# Editing a nanobody against a TcdB-type helical domain

A target glutamate, paired with two arginines of the starting nanobody, marked out this largely helical site. The target was the TcdB toxin N-terminal helical domain-containing protein from Escherichia coli. All structures and binding changes were predicted by computation, and none was observed experimentally.

Target sequence: MSPKDKKLIKILKDEIRTYISLPEKNSRKGIESLKNQASILEKLRADVSPVVQDNISEIISSLHSEYKSLKVEIDKKFM

Starting nanobody: QVQLVESGGGLVQAGGSLRLSCAASGSISRFRSMGWYRQAPGKQRELVATIGITGKLRYADSVKGRFTISRDNAKNTVYLQMNSLKPEDTAVYYCRHRELGDDDFGDYWGQGTQVTVSS

Numbering ran sequentially along each chain, not by an antibody scheme. Each trial edited the template, the best nanobody so far.

## 1. Positions 56 and 98

The edits were K to N at position 56 (CDR2), which lay against target E66, and R to Y at position 98 (CDR3), which formed a salt bridge with target E58. Predicted affinity held steady, and the template stayed. N56 kept its contact and hydrogen-bonded to target S62, while Y98 met target I59. These gains may have offset the lost salt bridge.

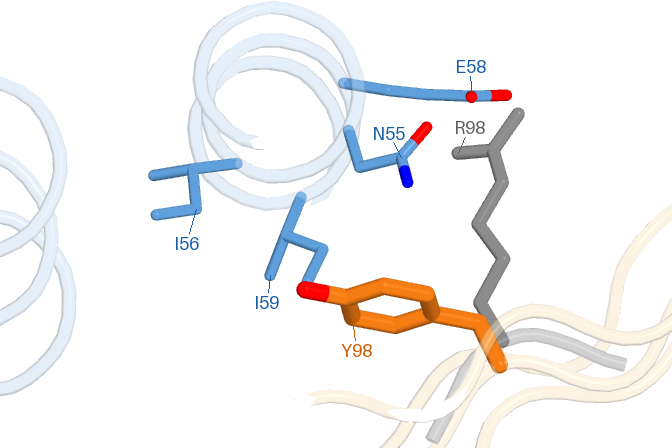
R to Y at position 98 near target N55, E58 and I59, with the old side chain gray, the new one orange and target residues blue. Dashes in these pictures mark polar contacts in a single prediction; the description keeps to bonds found in a majority of the models.

## 2. Positions 100 and 101

In CDR3, L to F at position 100 replaced a contact with target L12, and G to T at position 101 altered a residue whose backbone hydrogen-bonded to target K13. The variant ranked lower and had no reliable pose. Added bulk or lost flexibility may have disturbed the loop.

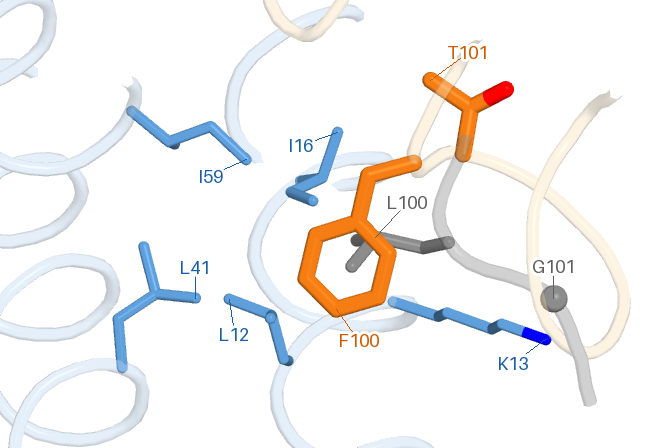
L to F at position 100 and G to T at position 101, near target L12, K13 and I16.

## 3. Positions 56 and 98

K to N at position 56, beside target E66, returned with R to H at position 98, the salt-bridge partner of target E58. The predicted effect was neutral, so neither was adopted. N56 again hydrogen-bonded to target S62, and binder R58 also reached that serine. H98 hydrogen-bonded to target N55 and touched I59, again suggesting that this salt bridge was replaceable.

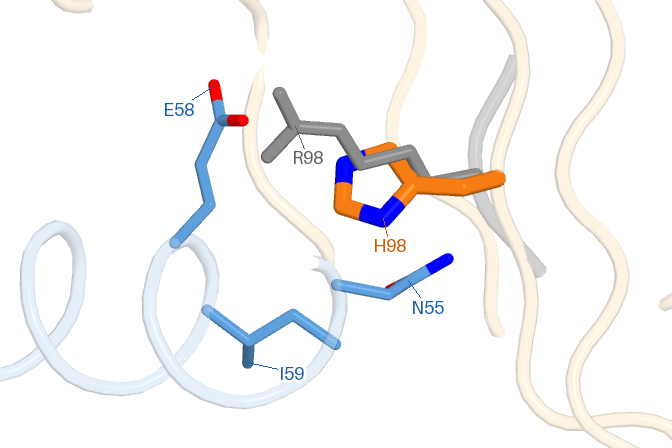
R to H at position 98, near target N55, E58 and I59.

## 4. Positions 31 and 53

F to H at position 31 (CDR1) came with I to T at position 53 (CDR2). Both original residues rested on target I16, with F31 also touching K13 and I53 touching I59. Predicted affinity fell, and the pose was uncertain. Two more polar side chains probably suited this hydrophobic patch poorly.

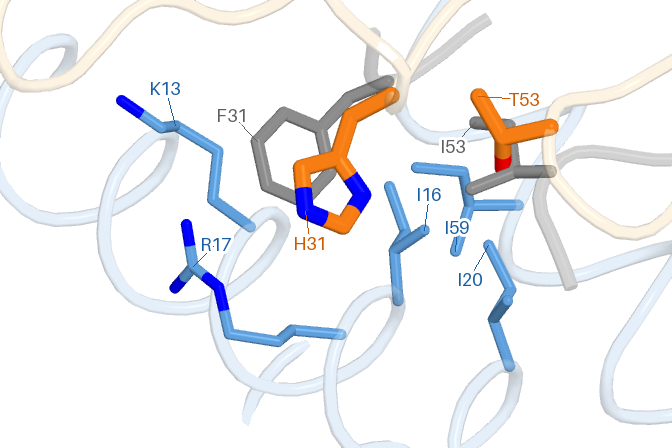
F to H at position 31 and I to T at position 53, near target K13, I16 and I59.

## 5. Positions 96 and 105

In CDR3, R to N at position 96 removed a salt-bridge partner of target E58. F to Y at position 105 changed a ring contacting target M1, I9, L44, V52 and I56. The pair was inferior by the score and could not be placed confidently. Either the lost charge or a hydroxyl among nonpolar residues might have been responsible.

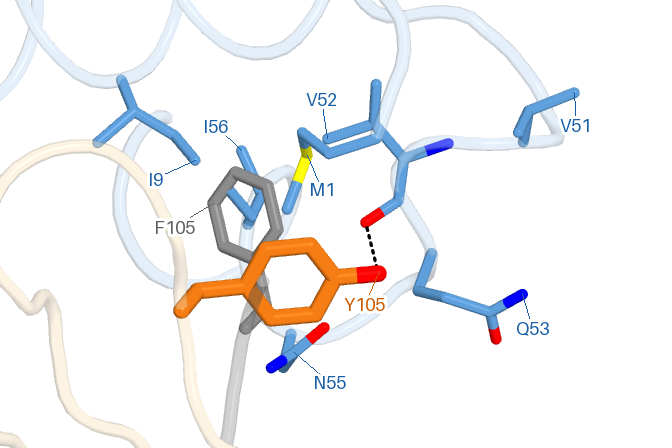
F to Y at position 105, near target M1, I9, V52 and I56.

## 6. Positions 98 and 100

R to H at position 98, opposite target E58, was combined with L to H at position 100, against target L12. Predicted affinity decreased, with no dependable pose. Since H98 had been tolerated in trial 3, the polar ring at position 100 was the likelier cause.

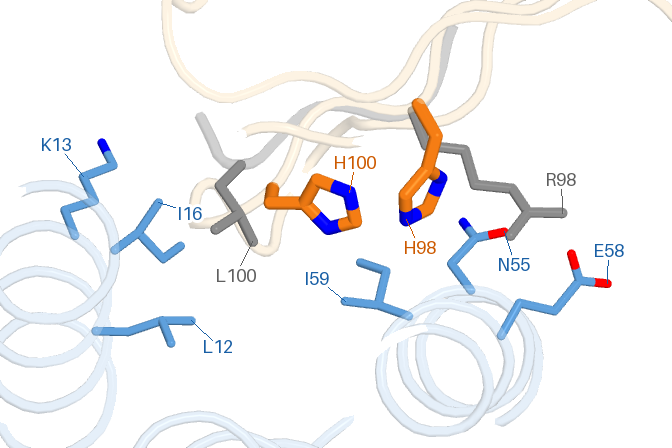
R to H at position 98 and L to H at position 100, overlaid on the template's pose near target L12, E58 and I59.

## 7. Positions 53 and 100

I to T at position 53 and L to Y at position 100 replaced side chains touching target I16 and I59, and target L12, respectively. The predicted effect was negative, and the binding mode was unresolved. Both sites may have favored aliphatic residues, although neither edit was tested alone.

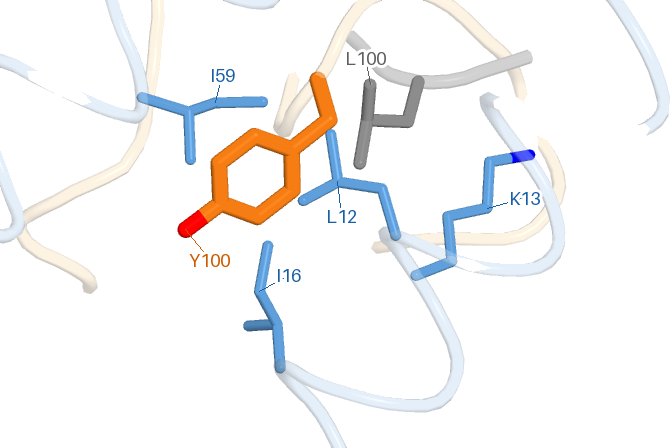
L to Y at position 100, near target L12, K13 and I16.

## 8. Positions 56 and 103

K to R at position 56, against target E66, accompanied D to L at position 103 (CDR3), which had a salt bridge with target K6. The variant ranked level with the template, which was retained. R56 preserved both charge and contact, L103 only grazed target M1, and binder F31 gained target R17. The bridge to K6 appeared dispensable.

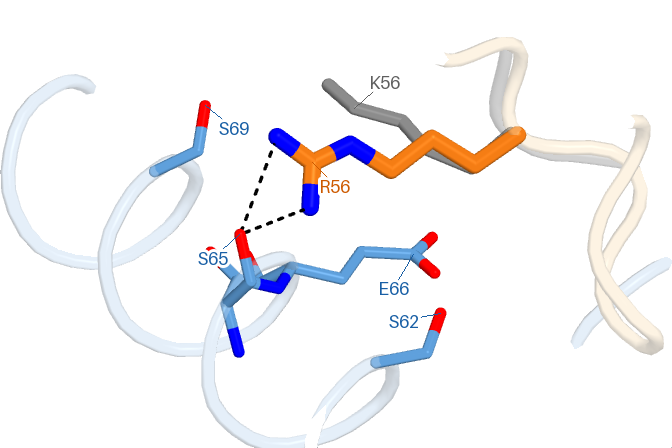
K to R at position 56, near target S62, S65 and E66.

## 9. Positions 31 and 103

F to Q at position 31 removed the ring from target K13 and I16, while D to V at position 103 removed the charge facing target K6. This design ranked lower and lacked a trustworthy pose. As leucine had been tolerated at position 103, polar Q31 was the stronger suspect, though valine's branching could also have mattered.

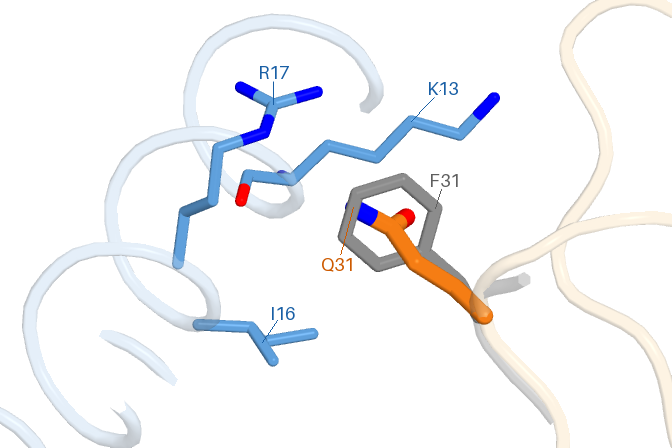
F to Q at position 31, overlaid on the template's pose near target K13, I16 and R17.

## 10. Positions 54 and 103

T to D at position 54 (CDR2) altered a residue that touched target Y19 and hydrogen-bonded to E66. It came with D to V at position 103, the partner of target K6. Predicted affinity fell, and no clear pose emerged. Repulsion between D54 and target E66 was plausible, but V103 was not excluded.

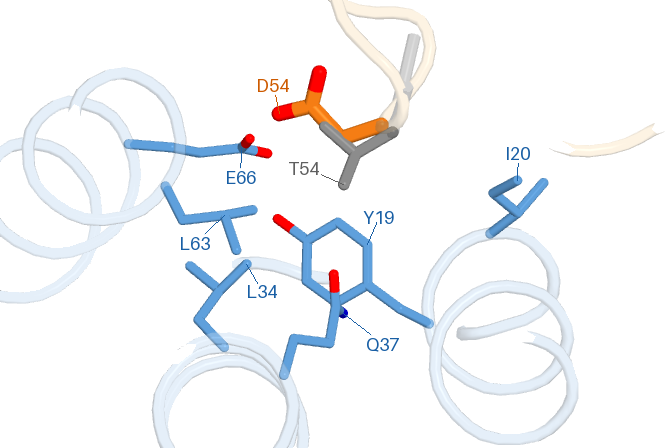
T to D at position 54, overlaid on the template's pose near target Y19, L63 and E66.

## 11. Positions 105 and 107

F to V at position 105 shrank the side chain lying among target M1, I9, L44, V52 and I56. D to E at position 107 (CDR3) lengthened one resting on target N55. Predicted affinity rose, and this variant became the template. V105 retained only target V52 and I56, and E107 scarcely reached N55. The reduced contacts did not explain the gain.

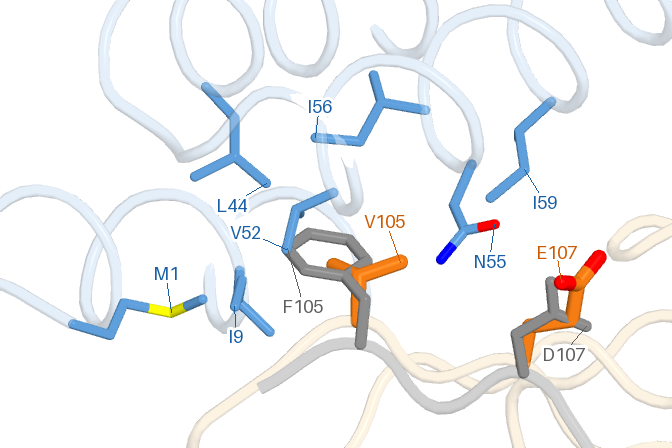
F to V at position 105 and D to E at position 107, near target V52, N55 and I56.

## 12. Positions 98 and 107

R to L at position 98 was paired with E to G at position 107. In this template, R98 touched target N55, E58 and I59, with a hydrogen bond to N55 and a salt bridge to E58, whereas E107 just brushed N55. Predicted affinity increased sharply, and both edits were carried forward.

L98 packed against the same three residues, while G107 remained marginal. Binder framework residue Y37 gained a hydrogen bond to target E58 and binder R58 reached target S65, although V105 lost target V52. Leucine may have fitted beside target I59 better than arginine, tyrosine or histidine, but its contribution could not be separated from that of G107.

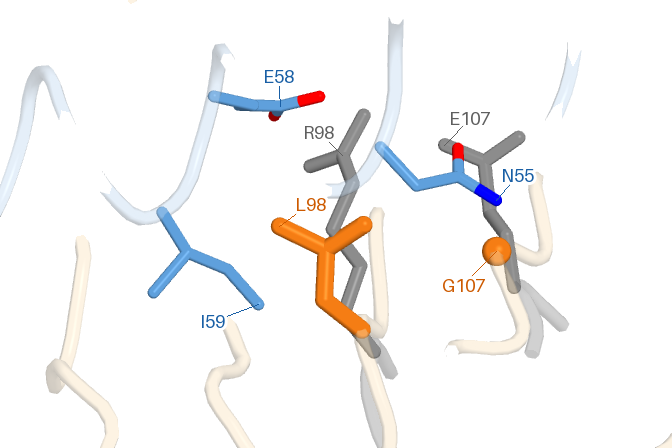
R to L at position 98 and E to G at position 107, near target N55, E58 and I59.

## 13. Positions 31 and 102

F to A at position 31 truncated a ring lying on target K13, I16 and R17. D to P at position 102 (CDR3) changed a residue that by then only skimmed target K6, I9 and K13. Predicted affinity was essentially unchanged, and the template stood. A31 kept only K13, P102 stayed peripheral, and binder G101 lost its backbone hydrogen bond. The ring thus seemed inessential, so the earlier losses with H31 and Q31 may have reflected polarity or their partner edits.

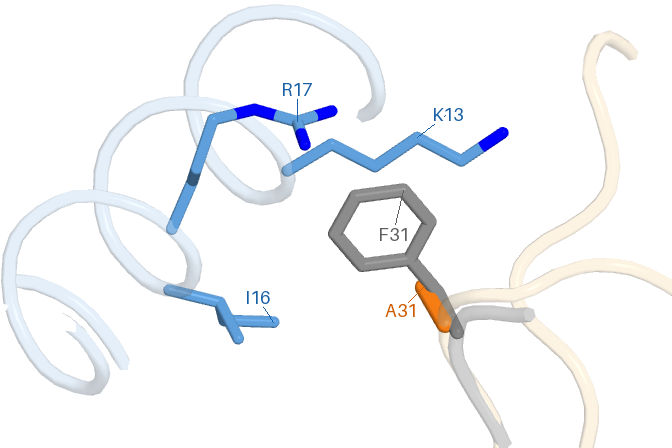
F to A at position 31, near target K13, I16 and R17.

## 14. Positions 53 and 100

I to T at position 53, against target I16 and I59, was tried with L to P at position 100, against target L12. The predicted effect was strongly negative, with no credible pose. Both edits reduced nonpolar bulk, and proline may also have distorted CDR3.

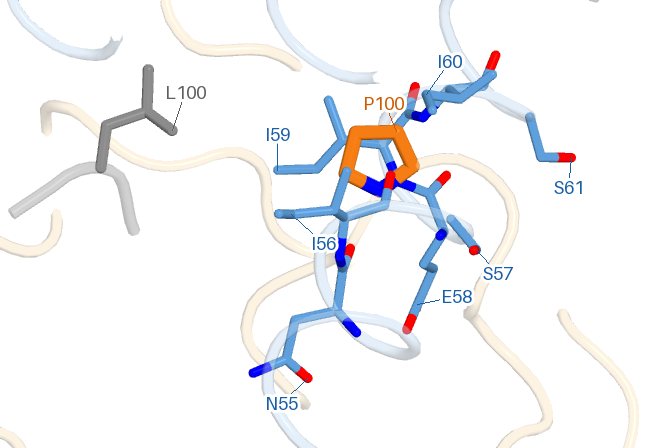
L to P at position 100, overlaid on the template's pose, with target N55, I56, E58 and I59 drawn.

## 15. Positions 104 and 106

In CDR3, D to T at position 104 and G to Y at position 106 changed residues in faint contact with target I9 and N55, respectively. The variant was superior by the score and became the template. T104 lightly touched target I9 and V52, and Y106 still only grazed N55. Binder D103 gained target M1 and V105 gained N55, suggesting an indirect benefit through loop shape.

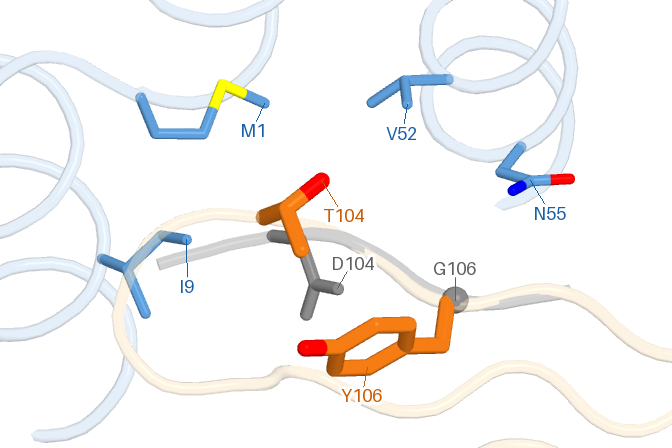
D to T at position 104 and G to Y at position 106, near target I9, V52 and N55.

## 16. Positions 31 and 107

F to Y at position 31 added a hydroxyl to the ring on target K13, I16 and R17. G to F at position 107 added bulk where the binder had hardly met target N55. The design ranked far lower, and its pose was unreliable. An ill-fitting hydroxyl or a crowded loop could have accounted for this.

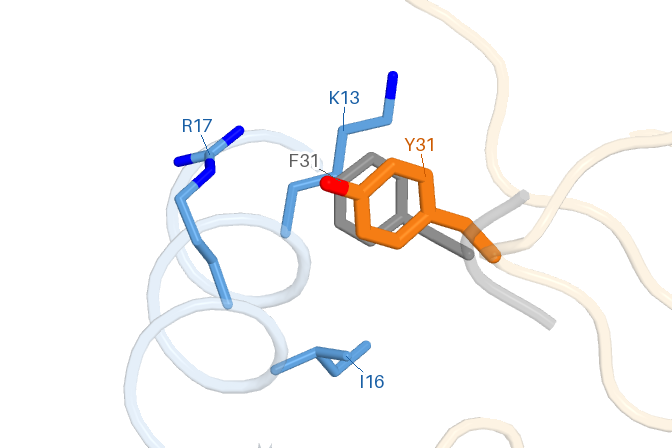
F to Y at position 31, near target K13, I16 and R17.

## The final design and the target's preferences

The design from trial 15 was the best overall, ranking far higher than the start with a confidently predicted interface. It carried L98, T104, V105, Y106 and G107.

Final nanobody: QVQLVESGGGLVQAGGSLRLSCAASGSISRFRSMGWYRQAPGKQRELVATIGITGKLRYADSVKGRFTISRDNAKNTVYLQMNSLKPEDTAVYYCRHLELGDDTVYGYWGQGTQVTVSS

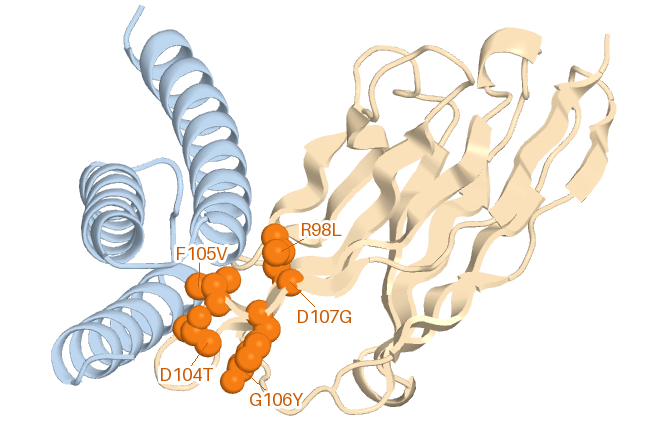
The final complex, with the target pale blue, the binder pale orange and side chains differing from the start as orange spheres.

The predictions favored aliphatic side chains on the target's hydrophobic patch: binder I53 on I16 and I59, L98 on I59, L100 on L12, and V105 on I56. Polar contacts surrounded these, with binder R96 and Y37 holding target E58, T54 hydrogen-bonding to E66, and the backbones of G101 and V105 bonding to K13 and N55, respectively. Position 31 accepted phenylalanine or alanine, position 56 accepted lysine, arginine or asparagine, and salt bridges from positions 98 and 103 appeared optional.

Because every edit came in a pair, individual blame remained uncertain. On balance, the predictions argued against polar groups at positions 31 and 53, rings or proline at position 100, an acid facing target E66, and giving up binder R96.